Designing a nanobody against the ribonuclease VapC

The surface covered by the binder was a mostly helical face of VapC from Thermodesulfobacteriota, with neighbouring loops and the edge of a sheet. It mixed hydrophobic side chains with charged ones and exposed backbone. Nothing was measured in a laboratory: every structure was predicted, and every effect was judged from the computed interface.

Target sequence: MGYMLDTNTCINLIKHRPASIQKKLSSIAVGEVAVSSMVAAELWYGVANSRKKKENQEALEDFFHHVDVLHWPKEAARLYGEIRTELKRNGTPIGAMDLLIAVHGMFLNTILVTDNEKEFAQVPGLKIENWVNR

Starting nanobody: QVQLVESGGGLVQAGGSLRLSCTASGYDYSIVNMAWYRQAPGKERELVAAIVPNGYAIYADSVKGRFTISRDNTKNTVSLQMDSLKPEDTAVYYCNAVARARGTFVVSEFWGQGTQVTVSS

Folding the sequences together gives this model.
Amino acid sequence: MGYMLDTNTCINLIKHRPASIQKKLSSIAVGEVAVSSMVAAELWYGVANSRKKKENQEALEDFFHHVDVLHWPKEAARLYGEIRTELKRNGTPIGAMDLLIAVHGMFLNTILVTDNEKEFAQVPGLKIENWVNR
Amino acid sequence: QVQLVESGGGLVQAGGSLRLSCTASGYDYSIVNMAWYRQAPGKERELVAAIVPNGYAIYADSVKGRFTISRDNTKNTVSLQMDSLKPEDTAVYYCNAVARARGTFVVSEFWGQGTQVTVSS
């Protein structure tokens, strides 16, 4: 079972690396924790928009040494479209970026790690964990 | 490598039923997506149905309500139940799997050899 991290989980890990979160990460096999290129894009936006660009760039680059950054797979595009349409029909849409991240994790049969459980729970069958409220 | 073994094609009268089956094998892979595609003479290959491990399925509009995709994750078998068949369903049907290499997030796509479905009026 692999894990994919959402943007907020990554930010919390970068800023607040308490031993318990590092222990959780170190207990997971090498190659079992990843982030989508969509998450990487949001993290780099955070660096570009920050007051401490150099410090934040160094922190982000160091973080990327510890997780795999994955291209969003074109093979998941149809799944994204179908789920987005279903959520719209049900009156429970979520943001397009959040859905891209969720579908990436779902397509790879991973657990999405997020602290935004209410939003992601709307995606049918998505497996969710929250590591930062421990 | 992942190998796909298909069965269940054949000749059937319009209004009839067929069940296609496909088993994926490969000890260095975990199968994440399974699908059926079809290609009629002179047409492009098109998606018929796909299913992810949690059971979420998608269908082409032309087969909704008539075809049902299902999978058995313990055997890595995907099935396509085809009811109310029409002559326009005549095609070669291909099993497709997307597989993740164990211990990584690398994915590869694999195809079966195809099985002929012919629906006569």

Residues are numbered sequentially along each chain, not by an antibody numbering scheme. At the start, the binder's CDR2 lay across target R78, L79, E82, I83, E86 and M106 and reached the loop at P124 and G125. CDR1 and part of CDR3 met target F107 and L108, while binder F105 lay by the sheet. Every swap below was made in the binder, on the best design so far, called the working design. The starting nanobody held that role first.

1. V52I+I58N+F105Y sent computed binding down sharply. Binder V52 had grazed target L79 and M106, I58 had rested against target R78 and E82, and F105 had covered target G2, G31, E32, V33, A34 and L70. Two of the swaps made these contact side chains more polar, which may have been costly. The model could not place the new binder reliably, however, so no single swap could be blamed. All were discarded.

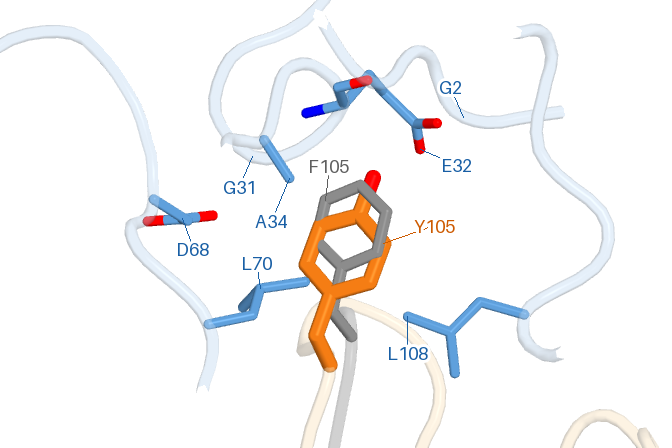
F105Y is shown near target G2, G31, E32, A34, D68, L70 and L108, with the old side chain gray, the new one orange and target residues blue. Each close-up shows one of several predicted models, with close polar atoms joined by dashes; a bond that most other predictions lack is treated as absent in the text.

2. F105E, alone, was predicted to be harmful. The phenylalanine in CDR3 had spread across the patch by the target's sheet, whereas glutamate kept only target L70. A broad nonpolar ring probably suited that surface better than a flexible acid, especially with target E32 and D68 nearby. F105 stayed.

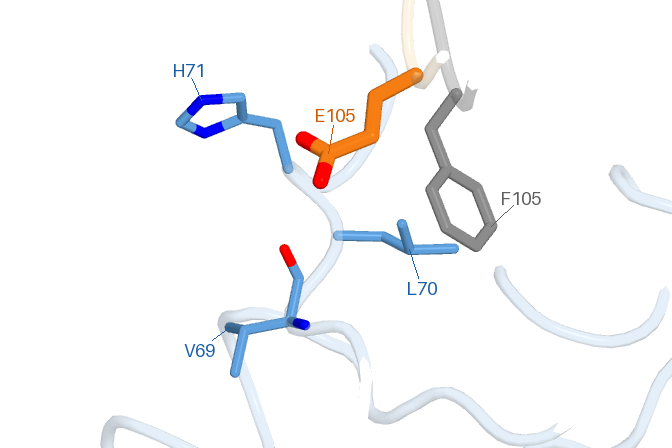
F105E is shown with target V69, L70 and H71, the old binder overlaid on the new pose.

3. With N54Q+Y56R+F105H, computed binding fell a long way. Binder N54 had hydrogen-bonded to the backbone of target G125. Binder Y56 had lain against target L79, I83, M106 and P124 while hydrogen-bonding to E86. Arginine might in principle pair with that acid, but it lacks tyrosine's ring, and histidine at 105 is smaller and more polar than phenylalanine. No trustworthy pose emerged to test these ideas, and the working design was unchanged.

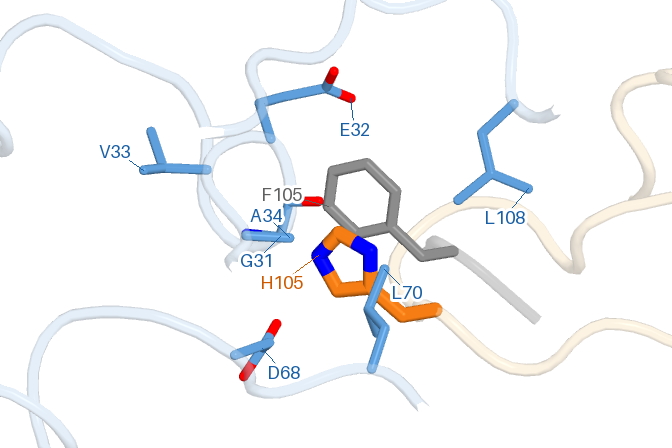
F105H is shown near target G31, E32, V33, A34, D68, L70 and L108.

4. G103P+V107F lowered computed binding. The binder's new phenylalanine packed against target P73, E75, F107 and L108, where valine had only brushed L108. But proline lost the glycine's light touch on target G31 and E32, and the whole pose moved. Binder V52 and I58 gained target L79, while I58 left target R78 and F105 left target G2 and E32. Binder K64 also approached the like charge of target R89. Either a stiffer loop or the bulky ring could have caused the shift, and neither swap was kept.

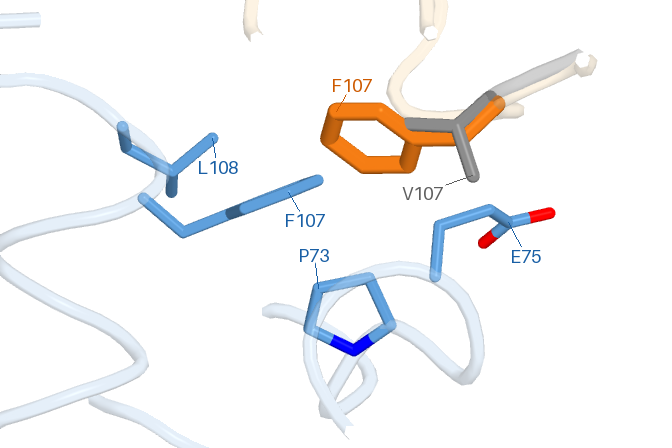
V107F is shown with target P73, E75, F107 and L108, the old binder overlaid on the new pose.

5. Computed binding went up with V98I+T104G. Isoleucine at binder position 98 retained the valine's packing on target F107, and its extra carbon also reached target E75. Glycine at 104 skimmed target G31, as threonine had. The gain may have come from fuller packing, from a CDR3 freer to settle, or from both. This became the working design.

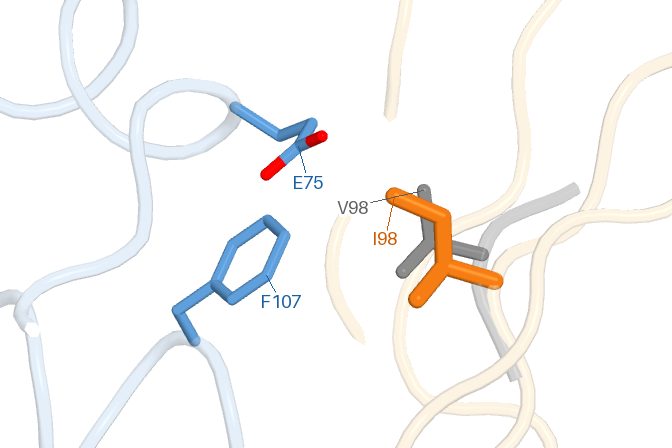
V98I is shown with target E75 and F107.

6. I58F+Y59Q+R100Y was predicted to be harmful. Binder F58 added target L79 to the existing contacts with R78 and E82, while Q59 lost the tyrosine's faint contact with target R78. Binder Y100 kept the arginine's hydrogen bond to the backbone of target L108 and packed against that residue too. Elsewhere, binder V32 gained target F107 and V52 gained target L79, but F105 slid toward target L108 and away from G2, E32 and V33. As in design 4, local gains seemed to be paid for at the sheet. The swaps were dropped.

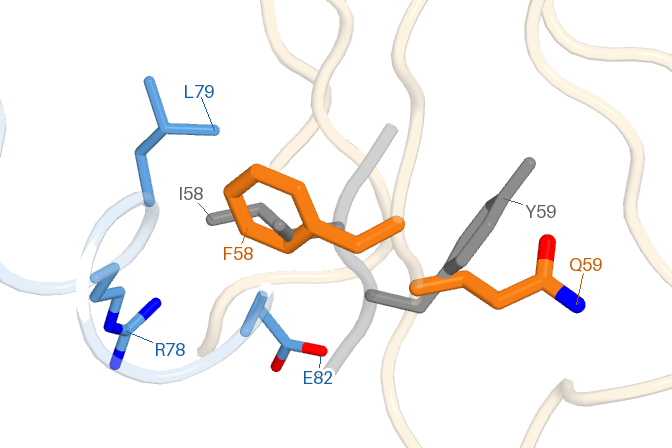
I58F and Y59Q are shown with target R78, L79 and E82.

7. Under S30I, computed binding went down. The serine, in the binder's CDR1, had made no lasting contact with the target, and isoleucine only grazed target N109. The contacts did not explain the loss. One possibility is that a branched hydrophobic side chain was ill suited to this polar rim. Serine was retained.

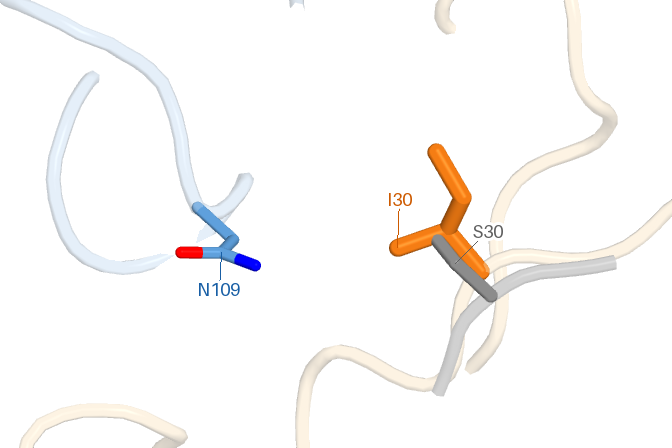
S30I is shown with target N109.

8. N33E also counted as harmful in the prediction. Both asparagine and glutamate packed against target F107, so the partner was the same and the chemistry differed. Holding a negative charge against an aromatic ring, near the target's acidic E75, was probably less favourable than holding a neutral amide there. The working design kept N33.

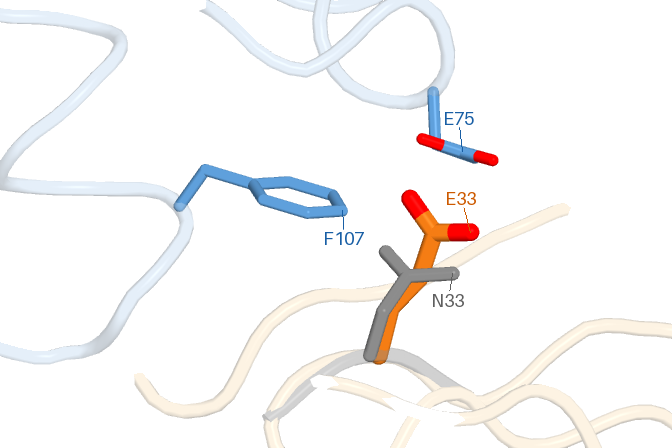
N33E is shown with target E75 and F107.

9. P53N+Y56V brought computed binding down. Binder position 53 stayed against target N109. Valine at 56, however, reached only target L79, giving up the tyrosine's packing on I83, E86, M106 and P124 and its hydrogen bond to E86. Binder N54 also lost a bond to the backbone of target P124 that it made in the working design. The shortened side chain at 56 was the likelier cause, though it was not tested alone. Both swaps were set aside.

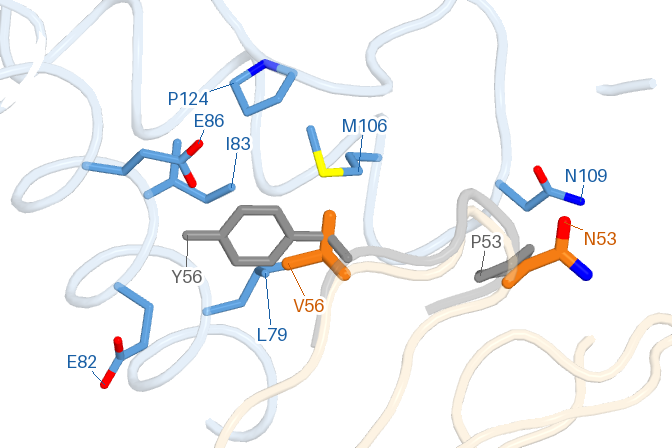
Y56V and P53N are shown with target L79, E82, I83, E86, M106, N109 and P124.

10. R100D+G103F+F105D reduced computed binding. Binder D100 lost the hydrogen bond to target L108, and D105 made no stable contact at all. The pose shifted, and the new binder F103 occupied part of the vacated patch, against target G2, E32, A34 and T110. This suggested again that the patch accommodates a ring more readily than an acid, but the relocated ring did not rescue the combination. Nothing was carried forward.

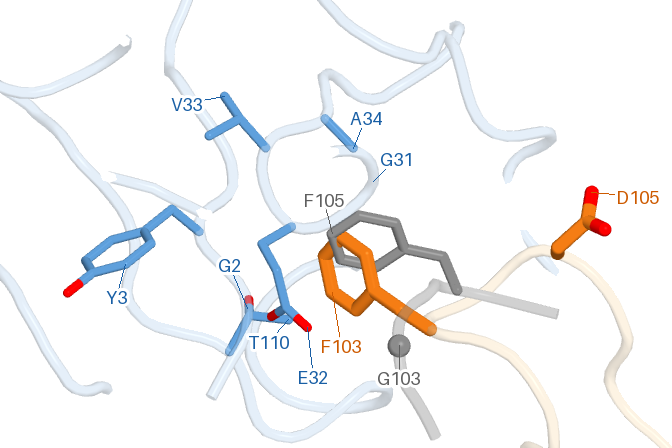
F105D and G103F are shown with target G2, Y3, G31, E32, V33, A34 and T110.

11. V52F+N54M+G104D was predicted to be very harmful. Binder F52 packed on target L79 and F107. Binder M54 lay against target G125 and K127, but the asparagine's hydrogen bonds to the backbone of P124 and G125 were gone, and D104 no longer touched target G31. Neighbours suffered too: binder N33 lost target F107, Y56 lost target M106, and I98 lost target E75. The large ring may have wedged the surfaces apart while methionine removed a polar anchor. The working design stood.

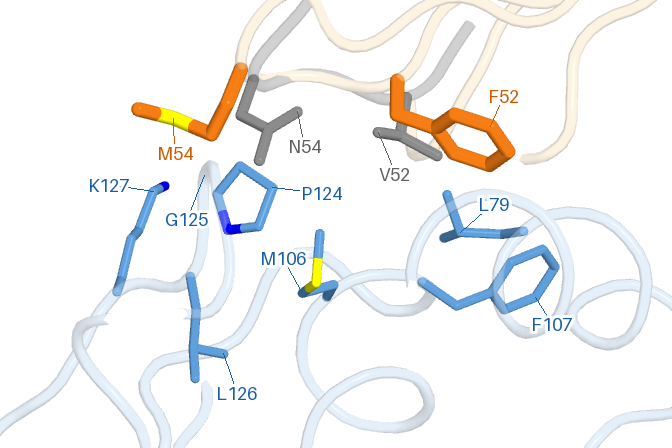
N54M and V52F are shown with target L79, M106, F107, P124, G125, L126 and K127.

12. V107I raised computed binding. Valine had just reached target L108, whereas isoleucine lightly touched target P73, E75, F107 and L108. These were the residues met by the phenylalanine in design 4, but this time no shift in pose was seen. A small extension apparently filled spare room without disturbing other contacts. The swap joined the working design.

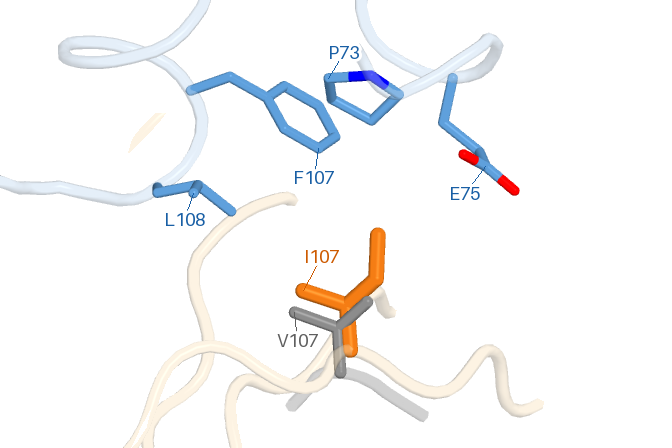
V107I is shown with target P73, E75, F107 and L108.

13. V52I+P53A+A101P was predicted to be helpful. Binder I52 packed on target L79, M106 and F107, where valine had made only glancing contact, and binder V32 gained target F107. Binder A53 still met target N109. Position 101 remained away from the target, so any effect of proline was presumably on loop shape. Better filling at 52 was a plausible explanation, though not an isolated one; the same swap had different companions in design 1. All three swaps were adopted.

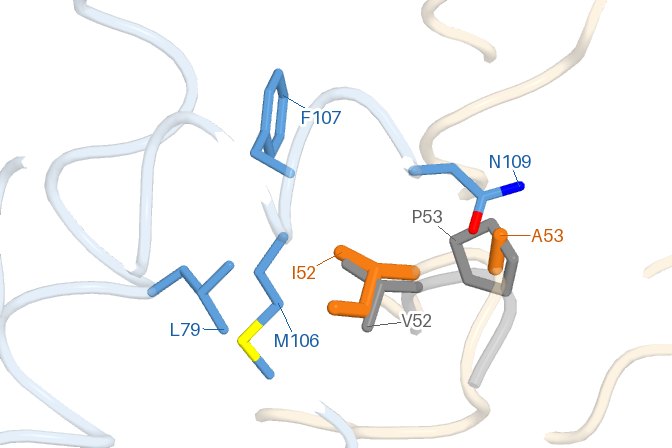
V52I and P53A are shown with target L79, M106, F107 and N109.

14. Computed binding dropped steeply with N54P+Y56P. Binder P54 still touched target G125, and P56 touched target L79 and I83, but the hydrogen bonds to the target's P124, G125 and E86 disappeared. Binder N33, I52 and A53 also lost target F107, M106 and N109, respectively. Proline cannot donate a hydrogen bond and restricts the backbone, so the pair probably distorted CDR2 as well as stripping its polar groups. Neither was kept.

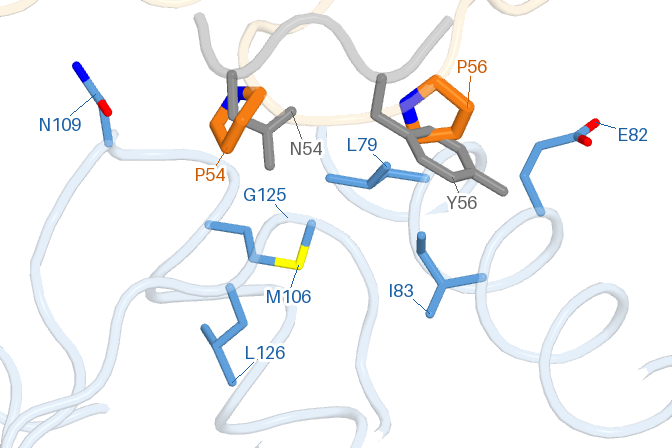
Y56P and N54P are shown with target L79, E82, I83, M106, N109, G125 and L126.

15. I58K+R100W was predicted to be strongly harmful. Binder I58 had packed against target R78 and E82, and R100 had both packed on target L108 and hydrogen-bonded to its backbone. Lysine could have been repelled by R78 despite the nearby acid, and tryptophan could have been too bulky. Without a dependable pose, both explanations remained conjecture, and the swaps were discarded.

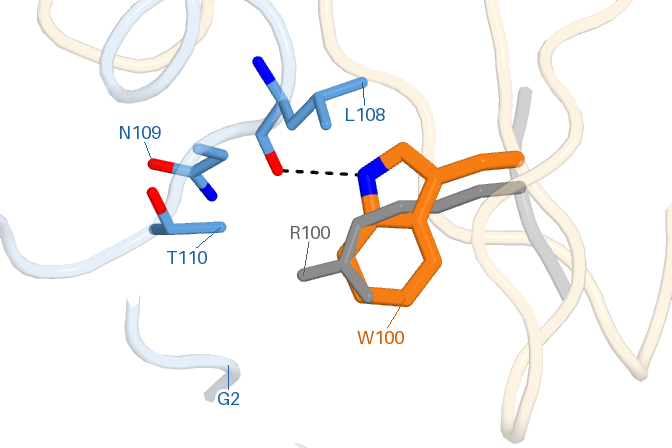
R100W is shown near target G2, L108, N109 and T110.

The best overall was design 13, which carried V52I+P53A+V98I+A101P+T104G+V107I. Its interface was modelled with confidence, and its computed binding was far above that of the starting nanobody.

Final nanobody: QVQLVESGGGLVQAGGSLRLSCTASGYDYSIVNMAWYRQAPGKERELVAAIIANGYAIYADSVKGRFTISRDNTKNTVSLQMDSLKPEDTAVYYCNAIARPRGGFVISEFWGQGTQVTVSS

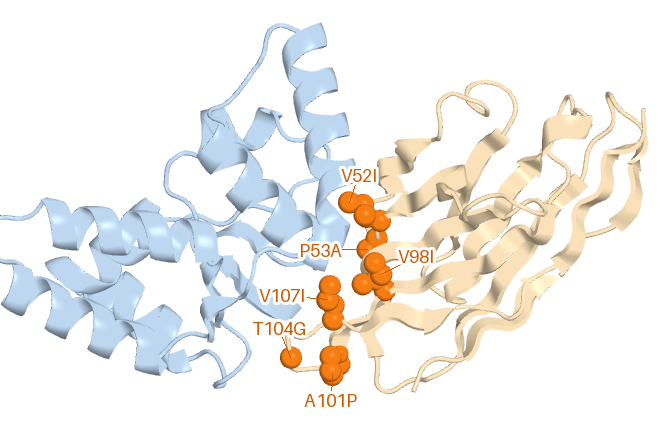
The whole final complex is shown with the target pale blue, the binder pale orange and the side chains that differ from the start as orange spheres.

For this target, the predictions favoured modest aliphatic growth around its L79, M106, F107 and L108. Isoleucine at binder 107 helped on its own, and isoleucines at 52 and 98 belonged to improved combinations. They also favoured keeping the original anchors: F105 by the target's sheet, Y56 across its helices and bonded to E86, and N54 bonded to the backbone of its P124 and G125. Binder I58 against target R78 and E82, and R100 at target L108, were likewise best left in place, although positions 54, 56, 58 and 100 were changed only in combinations.

The predictions argued most directly against glutamate at binder 33 or 105 and isoleucine at 30. Less certainly, they disfavoured prolines at 54 and 56 and new aromatic bulk at 52, 58, 100 or 107. Added contacts tended to accompany better computed binding only when the existing anchors stayed seated.